The target is a universal stress protein.

Target sequence: MYQKIVVPIDNSDTAAAAFDHALALAQLAKSELILLHVSDISRATIASSVMPGLDLPSYDEQRDRVEGEIQAMLDRLSLQAQNQGIACSNRLIEQRGGNAADALLKAAALVHADLIVMGTHGYSGFMHLIFGSMAESLLHRTTIPVLLVRLNEDDDE

Starting binder sequence: SSLSAFSRLIRALARGDIFINLPSARGREDLLKFFRNEEVLERAIEIIRGLLPPDEAEEAVEEFEEDWEELVEELEEELEEEEQ

The predicted pose of the binder on its target:
């Protein structure tokens, strides 16, 4: 039970909390971790629209820089898990448009994951765009159990 | 660090800061079965004892076991409420 755990990863505090909890669970269950990030290239185009400066890096350069930072983070987290005796791999999934939750669920199914651990903000929090609507879409589509880790920002009770 | 992660996981589960979207009561029963497994608890205790000096480990284990029991009781209560 809980032998292959998928963890969606980005730079958010919620993803960091999800990773910490997944790592603790993996030590208890002797699980393998698989860290996934879905990179949506079409969102880089939206960011360019909001900042109309003519000196912005090219579309390909922006993509390469962001994906490089994410891959480095995935590699650091994988090493952290491996240093604690947990088998851990990662994959950056690149897509152009489409549903990020679908891409993540396909990857989870291919590795035969039996649990997904992901983070969310509380009811008043705002998630980053990469994970904003993905959690809701994933929860509606998944046949794999999902453990949601909520950060209690308690903006206000 | 690993001890901190265990404490955060157990406390988050006990406080309801982690919730599981399981499509059925079977999923909650499976989670309860996992945490009732004495081998899992023994493994957690071994990890704690490996991370701390012996004189500190005994107190940490006692505190962890109390948090673990509280989690199990809360999961049992949630499952009973769903059946009613």
């Amino acid at each position: 039970m809980y032998q292959k755990i998928v963890v969606p990863i980005d730079n958010s505090d919620t993803a960091a909390a999800a990773f910490d909890h997944a790592l603790a669970l993996a030590q208890l269950a002797k699980s393998e971790l698989i860290l996934l990030h879905v990179s949506d290239i079409s969102r880089a185009t939206i960011a360019s629209s909001v900042m109309p400066g003519l000196d912005l890096p090219s579309y390909d350069e922006q993509r390469d820089r962001v994906e490089g930072e994410i891959q480095a983070m995935l590699d650091r987290l994988s090493l952290q898990a491996q240093n604690q005796g947990i088998a851990c791999s990662n994959r950056l999934i690149e897509q152009r448009g489409g549903n990020a939750a679908d891409a993540l669920l396909k990857a989870a199914a291919l590795v035969h994951a039996d649990l997904i651990v992901m983070g969310t903000h509380g009811y008043s929090g705002f998630m980053h765009l990469i994970f904003g609507s993905m959690a809701e879409s994933l929860l509606h589509r998944t046949t794999i159990p999902v453990l949601l880790v909520r950060l209690n920002e308690d903006d206000d009770e | 660090s690993s001890l901190s992660a265990f404490s955060r996981l157990i406390r988050a589960l006990a406080r309801g800061d982690i919730f599981i979207n399981l499509p059925s009561a079977r999923g909650r029963e499976d989670l309860l079965k996992f945490f009732r497994n004495e081998e899992v608890l023994e493994r957690a205790i071994e990890i704690i004892r490996g991370l701390l000096p012996p004189d500190e480990a005994e107190e940490a284990v006692e505190e962890f076991e109390e948090d673990w029991e509280e989690l199990v009781e809360e999961l049992e209560e949630e499952l009973e409420e769903e059946e009613q």

All structures here are computed rather than measured, as is every verdict on whether a change strengthens binding, weakens it or leaves it alone.

## Trial 1: binder position 30

What happens with lysine in place of Asp30?

The variant scores below the parent sequence, the best design so far, and is dropped. Asp30, in the binder's second helix, rests against target Met1, while the lysine variant cannot be placed reliably. A negative charge may suit the target's amino terminus better than a positive one.

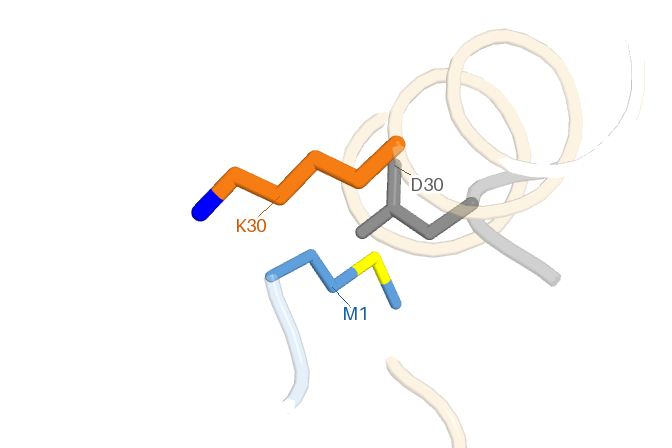
Lysine in place of binder Asp30 near target Met1, with the old side chain gray, the new one orange and target residues blue. Throughout, dashed lines are the polar contacts of just the one model drawn; the text counts only contacts that most of the models share.

## Trial 2: binder position 19

How does leucine fare in place of Phe19?

It gives a better predicted binder and is carried forward. On the binder's strand, Phe19 makes a backbone hydrogen bond with target Leu148 and lies against Leu148 and Arg150. Leucine keeps only the bond, and binder Ser2, Arg8 and Ile47 lose contacts with target Gln84, Asp20 and Gln27, respectively. These losses do not explain the gain, but the ring appears dispensable.

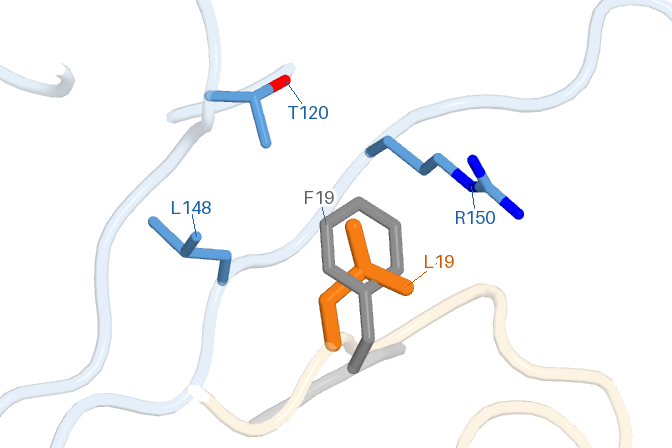
Leucine in place of binder Phe19, with target Thr120, Leu148 and Arg150.

## Trial 3: binder positions 18 and 43

What about methionine in place of Ile18, with glutamine in place of Arg43?

The pair scores far below the parent sequence, leaves the binding geometry uncertain and is discarded. Ile18, on the strand, nestles against target His21, Leu147 and Val149. Arg43, in the third helix, hydrogen-bonds to the backbone of target Leu28 and touches Leu28 and Lys30, despite sharing the lysine's charge. Either change could be responsible.

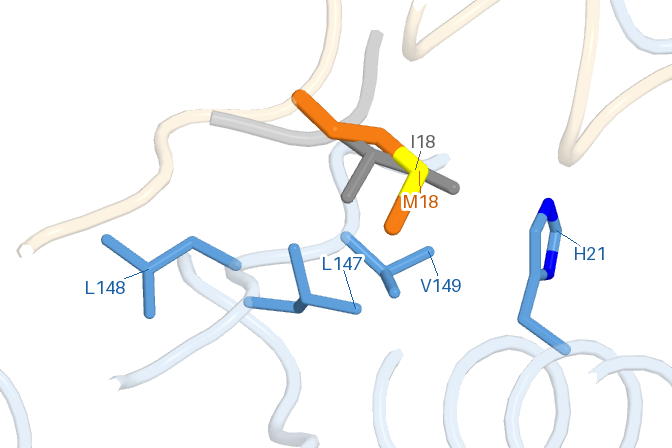
Methionine in place of binder Ile18, with target His21, Leu147, Leu148 and Val149.

## Trial 4: binder positions 19 and 43

What comes of valine in place of Leu19 and tryptophan in place of Arg43?

Together they make a far poorer predicted binder, with no dependable placement, and neither is kept. Valine usually suits strands and could in principle retain the backbone bond to target Leu148, whereas tryptophan lacks arginine's flexible reach toward Leu28. Position 43 is thus a suspect, though the effects cannot be separated.

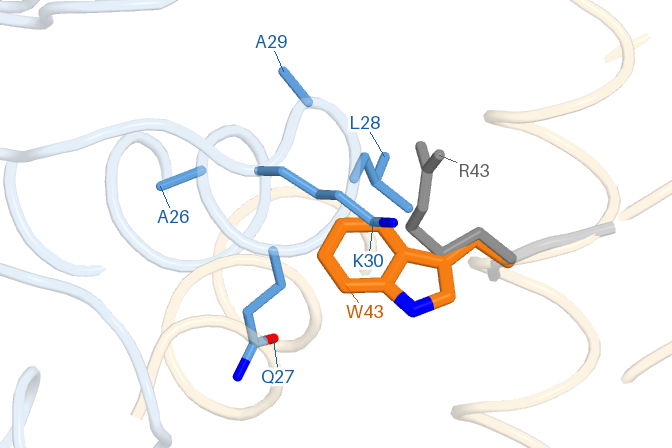
Tryptophan in place of binder Arg43, laid onto the earlier design's pose, beside target Ala26 through Lys30.

## Trial 5: binder positions 9 and 34

How does the design respond to isoleucine in place of Leu9 and lysine in place of Phe34?

The changes are predicted to destabilize the complex greatly, and both are dropped. Leu9, in the first helix, meets target His21, Ala24 and Leu25, while Phe34, in the second, covers Tyr2, Leu25, Leu28 and Ala29. The variant has no trustworthy pose. A charge on that hydrophobic patch seems the likelier problem, but isoleucine may contribute.

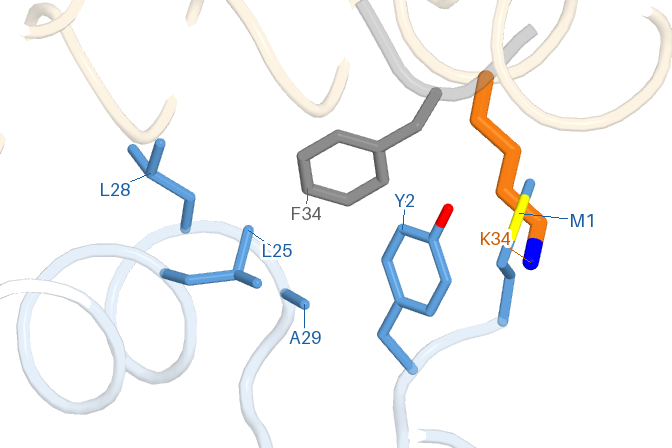
Lysine in place of binder Phe34, laid onto the earlier design's pose, with target Met1, Tyr2, Leu25, Leu28 and Ala29.

## Trial 6: binder positions 22 and 43

What follows from phenylalanine in place of Leu22 and methionine in place of Arg43?

This variant scores far below the parent sequence, cannot be positioned with confidence and is set aside. Leu22, in the loop after the strand, only grazes target Ile144 and Pro145. A ring may fit poorly there, and methionine's side chain cannot donate a hydrogen bond to target Leu28. Either could matter.

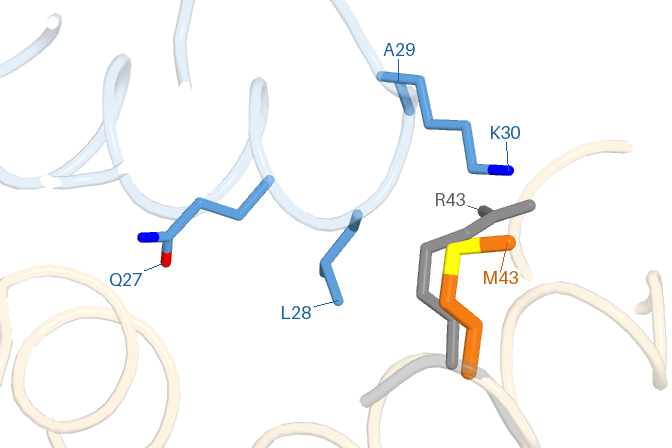
Methionine in place of binder Arg43, laid onto the earlier design's pose, beside target Gln27 through Lys30.

## Trial 7: binder position 12

What does histidine do in place of Ala12?

It yields a far poorer predicted binder and is not kept. Ala12, in the first helix, just brushes target His21. No convincing arrangement emerges with histidine, perhaps because this spot leaves little room for a ring.

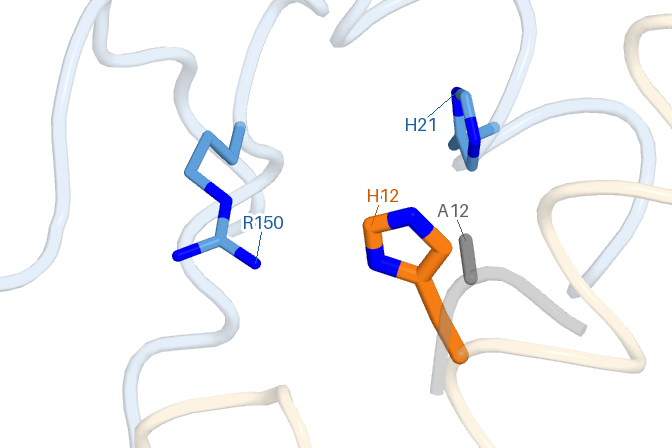
Histidine in place of binder Ala12, with target His21 and Arg150.

## Trial 8: binder position 22

How does lysine compare in place of Leu22?

It scores far below the parent sequence, which stays. Leucine's contact with target Ile144 and Pro145 is faint, yet the lysine variant has no reliable placement. Leucine may help shape the binder's own loop, or a charge may be unwelcome beside these nonpolar residues.

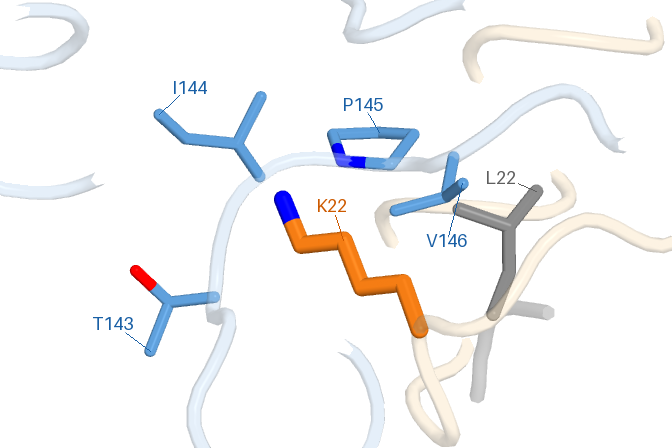
Lysine in place of binder Leu22, beside target Thr143 through Val146.

## Trial 9: binder position 47

What is the effect of tryptophan in place of Ile47?

Strong destabilization of the complex is predicted, so isoleucine stays. Ile47, in the third helix, hardly reaches target Gln27, and with tryptophan the pose becomes doubtful. So slight a contact explains little, but the bulky ring might disturb the binder's own helices.

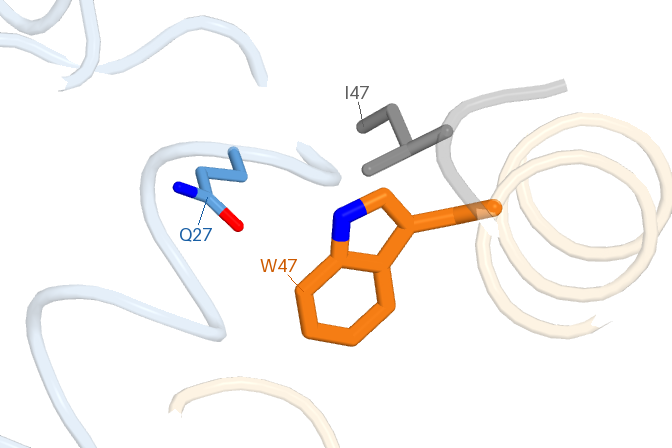
Tryptophan in place of binder Ile47, near target Gln27.

## Trial 10: binder positions 18 and 21

What results from histidine in place of Ile18 and tryptophan in place of Asn21?

The result is a far poorer predicted binder, which is discarded. His18 retains target Val149 but loses His21 and Leu147. Trp21, also on the strand, preserves asparagine's contact with target Leu139 and backbone bond to Val146, and binder Leu19 gains contact with Leu148. The losses point toward position 18, without clearing tryptophan.

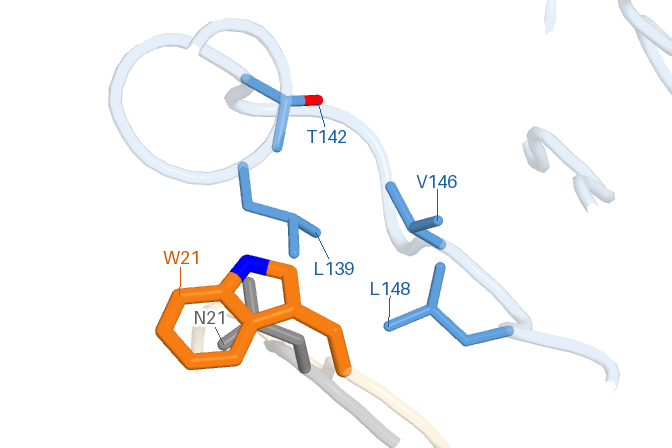
Tryptophan in place of binder Asn21, with target Leu139, Thr142, Val146 and Leu148.

## Trial 11: binder position 31

What happens with phenylalanine in place of Leu31?

The design scores far above the parent sequence and replaces it. From the second helix, leucine touches only target Tyr2, while phenylalanine reaches both Tyr2 and Leu147. Binder Asn21 also gains side-chain contact with target Val146, and binder Pro23 with Thr143 and Ile144. The ring probably fills a hydrophobic gap and helps seat the neighboring strand and loop.

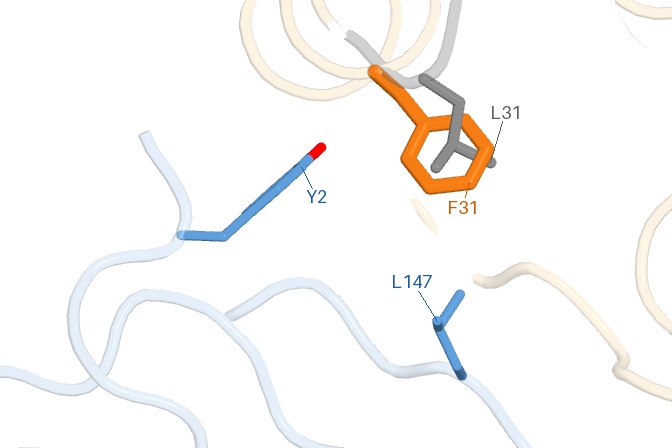
Phenylalanine in place of binder Leu31, with target Tyr2 and Leu147.

## Trial 12: binder position 12

With Phe31 present, how does histidine fare in place of Ala12?

It is again a far poorer predicted binder and is dropped. Where alanine only skims target His21, histidine hydrogen-bonds to it, and binder Leu19 gains contact with target Leu129. However, binder Asp17 loses its backbone bond to target Arg150. Accommodating the ring may pry open that end of the strand pairing.

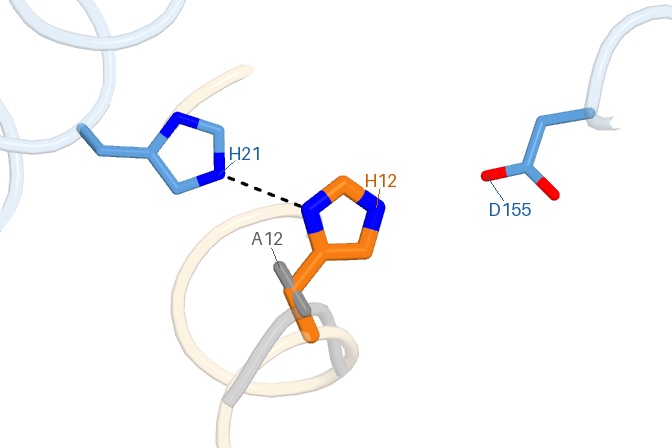
Histidine in place of binder Ala12, with target His21 and Asp155.

## Trial 13: binder positions 6 and 51

What about isoleucine in place of Phe6, with aspartate in place of Leu51?

The pair is predicted to stabilize the complex, and both changes are carried forward. In the first helix, Ile6 keeps phenylalanine's contacts with target Ala24 and Leu28 but gives up Gln27. Position 51, in the third helix, has no lasting target contact before or after. The contacts do not account for the gain, and neither change can be credited alone.

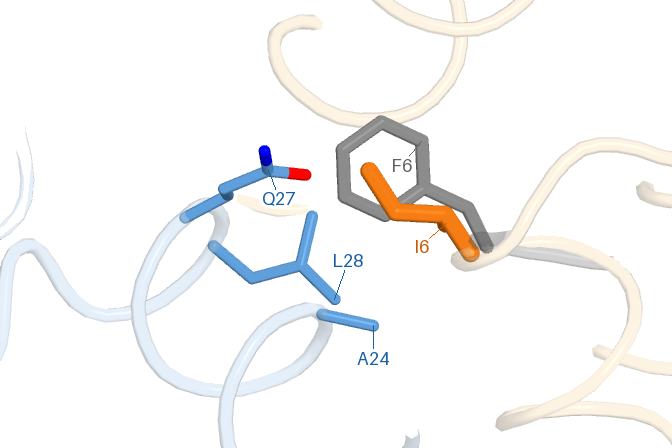
Isoleucine in place of binder Phe6, with target Ala24, Gln27 and Leu28.

## Trial 14: binder positions 20 and 44

What comes of glycine in place of Ile20 and valine in place of Ala44?

They score far below the parent sequence, leave the pose unresolved and are discarded. Glycine removes the side chain that lies against target Leu147 and may loosen the binder's strand. Valine adds bulk in the third helix, where Ala44 lightly touches target Leu28. Both are plausible causes.

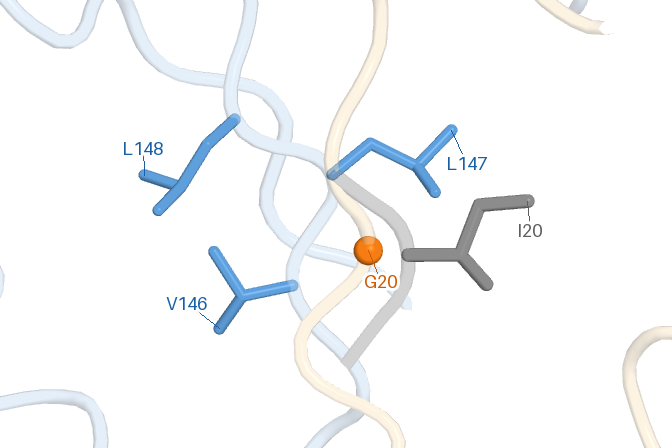
Glycine in place of binder Ile20, with target Val146, Leu147 and Leu148.

## Trial 15: binder position 9

What does phenylalanine do in place of Leu9?

It scores about level with the parent sequence, so leucine stays. The ring keeps the contacts with target His21, Ala24 and Leu25 and adds Leu147. The site appears to accept a larger hydrophobic residue without rewarding it.

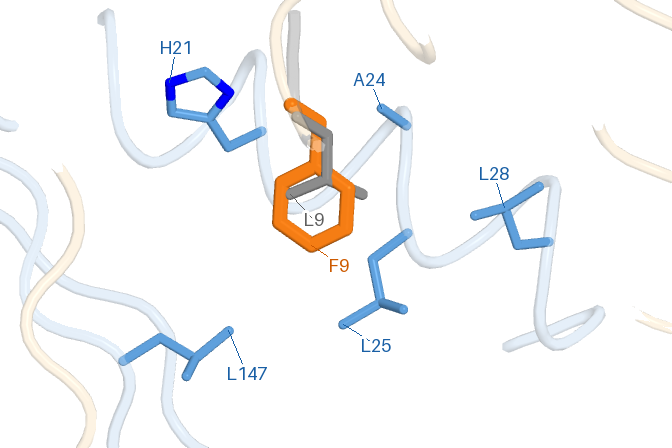
Phenylalanine in place of binder Leu9, with target His21, Ala24, Leu25, Leu28 and Leu147.

## Trial 16: binder position 30

How does the design respond to proline in place of Asp30?

It becomes a far poorer predicted binder with an uncertain placement, so aspartate remains. Like lysine earlier, proline removes the negative charge beside target Met1. It also lacks a backbone amide hydrogen and may distort the helix carrying Phe31 and Phe34.

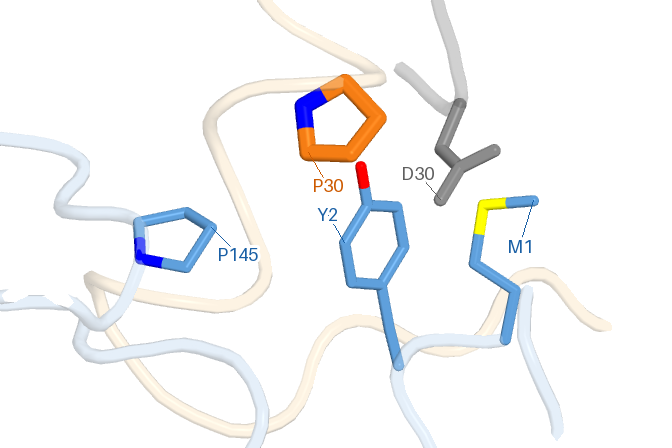
Proline in place of binder Asp30, laid onto the earlier design's pose, with target Met1, Tyr2 and Pro145.

## Trial 17: binder position 43

What is the effect of lysine in place of Arg43?

The change is predicted to destabilize the complex greatly and is dropped. Lysine still touches target Leu28, but its hydrogen bond goes to the backbone of Gln27 instead, and it no longer sits against Lys30. Binder Val40 gains contact with target Leu28, while binder Asp17 and Asn21 lose packing with target Asn152 and Val146, respectively. Arginine's particular reach and shape seem to matter beyond its charge, consistent with the earlier paired changes here.

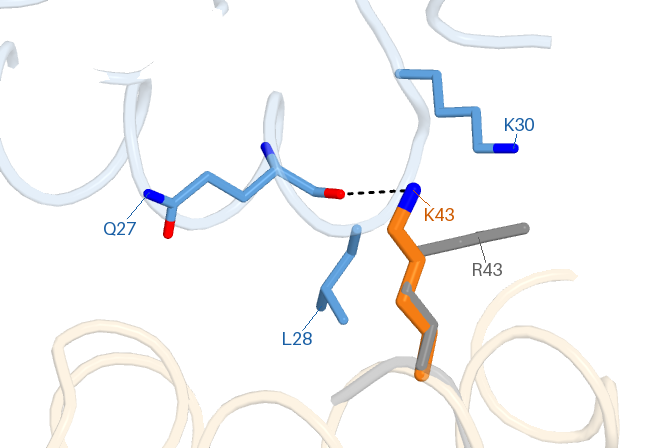
Lysine in place of binder Arg43, with target Gln27, Leu28 and Lys30.

## Trial 18: binder position 23

How does isoleucine compare in place of Pro23?

It scores far below the parent sequence and is not kept. Pro23 sits against target Thr143 and Ile144, while the isoleucine variant finds no credible pose. As both residues are nonpolar, proline's rigid ring may be what holds this binder loop in shape.

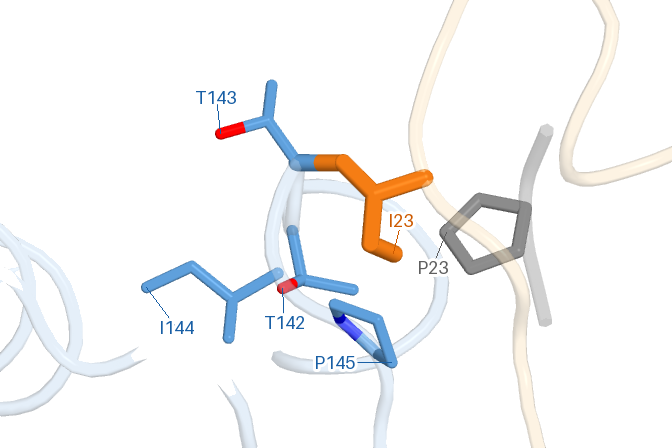
Isoleucine in place of binder Pro23, beside target Thr142 through Pro145.

## The resulting design

The best design comes from trial 13 and carries Ile6, Leu19, Phe31 and Asp51. It scores far above the starting binder, and its interface is predicted with confidence.

Final binder sequence: SSLSAISRLIRALARGDILINLPSARGREDFLKFFRNEEVLERAIEIIRGDLPPDEAEEAVEEFEEDWEELVEELEEELEEEEQ

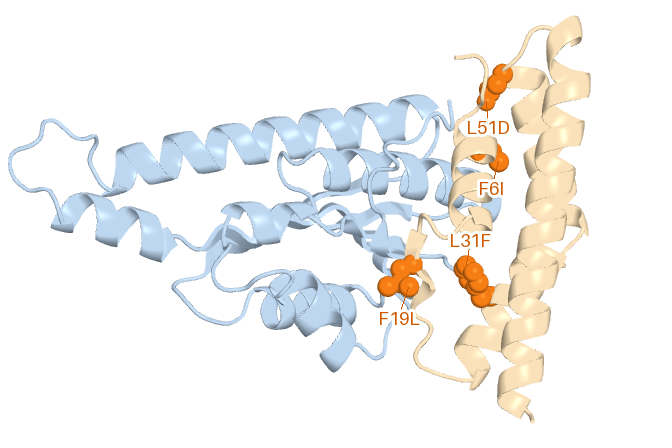
The whole final complex, with the target pale blue, the binder pale orange and side chains that differ from the start as orange spheres.

## What does this target want from a binder?

The predictions favor a binder strand paired with the target's, through backbone bonds from Asp17, Leu19 and Asn21 to target Arg150, Leu148 and Val146. Hydrophobic Ile18 and Ile20 cover target Leu147, and leucine is preferred to phenylalanine at binder position 19.

They also favor nonpolar cover for target Tyr2, Ala24, Leu25 and Leu28, supplied by aliphatic residues at binder positions 6 and 9 and aromatic rings at 31 and 34. Phe31, bridging target Tyr2 and Leu147, gives the largest predicted gain. Around the edges, the binder does best keeping small Ala12, nonpolar Leu22, rigid Pro23, acidic Asp30 and hydrogen-bonding Arg43.

The predictions disfavor histidine at binder position 12, lysine at 22, 30 or 43, isoleucine at 23, proline at 30 and tryptophan at 47. Replacing Ile18, Ile20 or Phe34 also looks risky, though each is tested only alongside another change.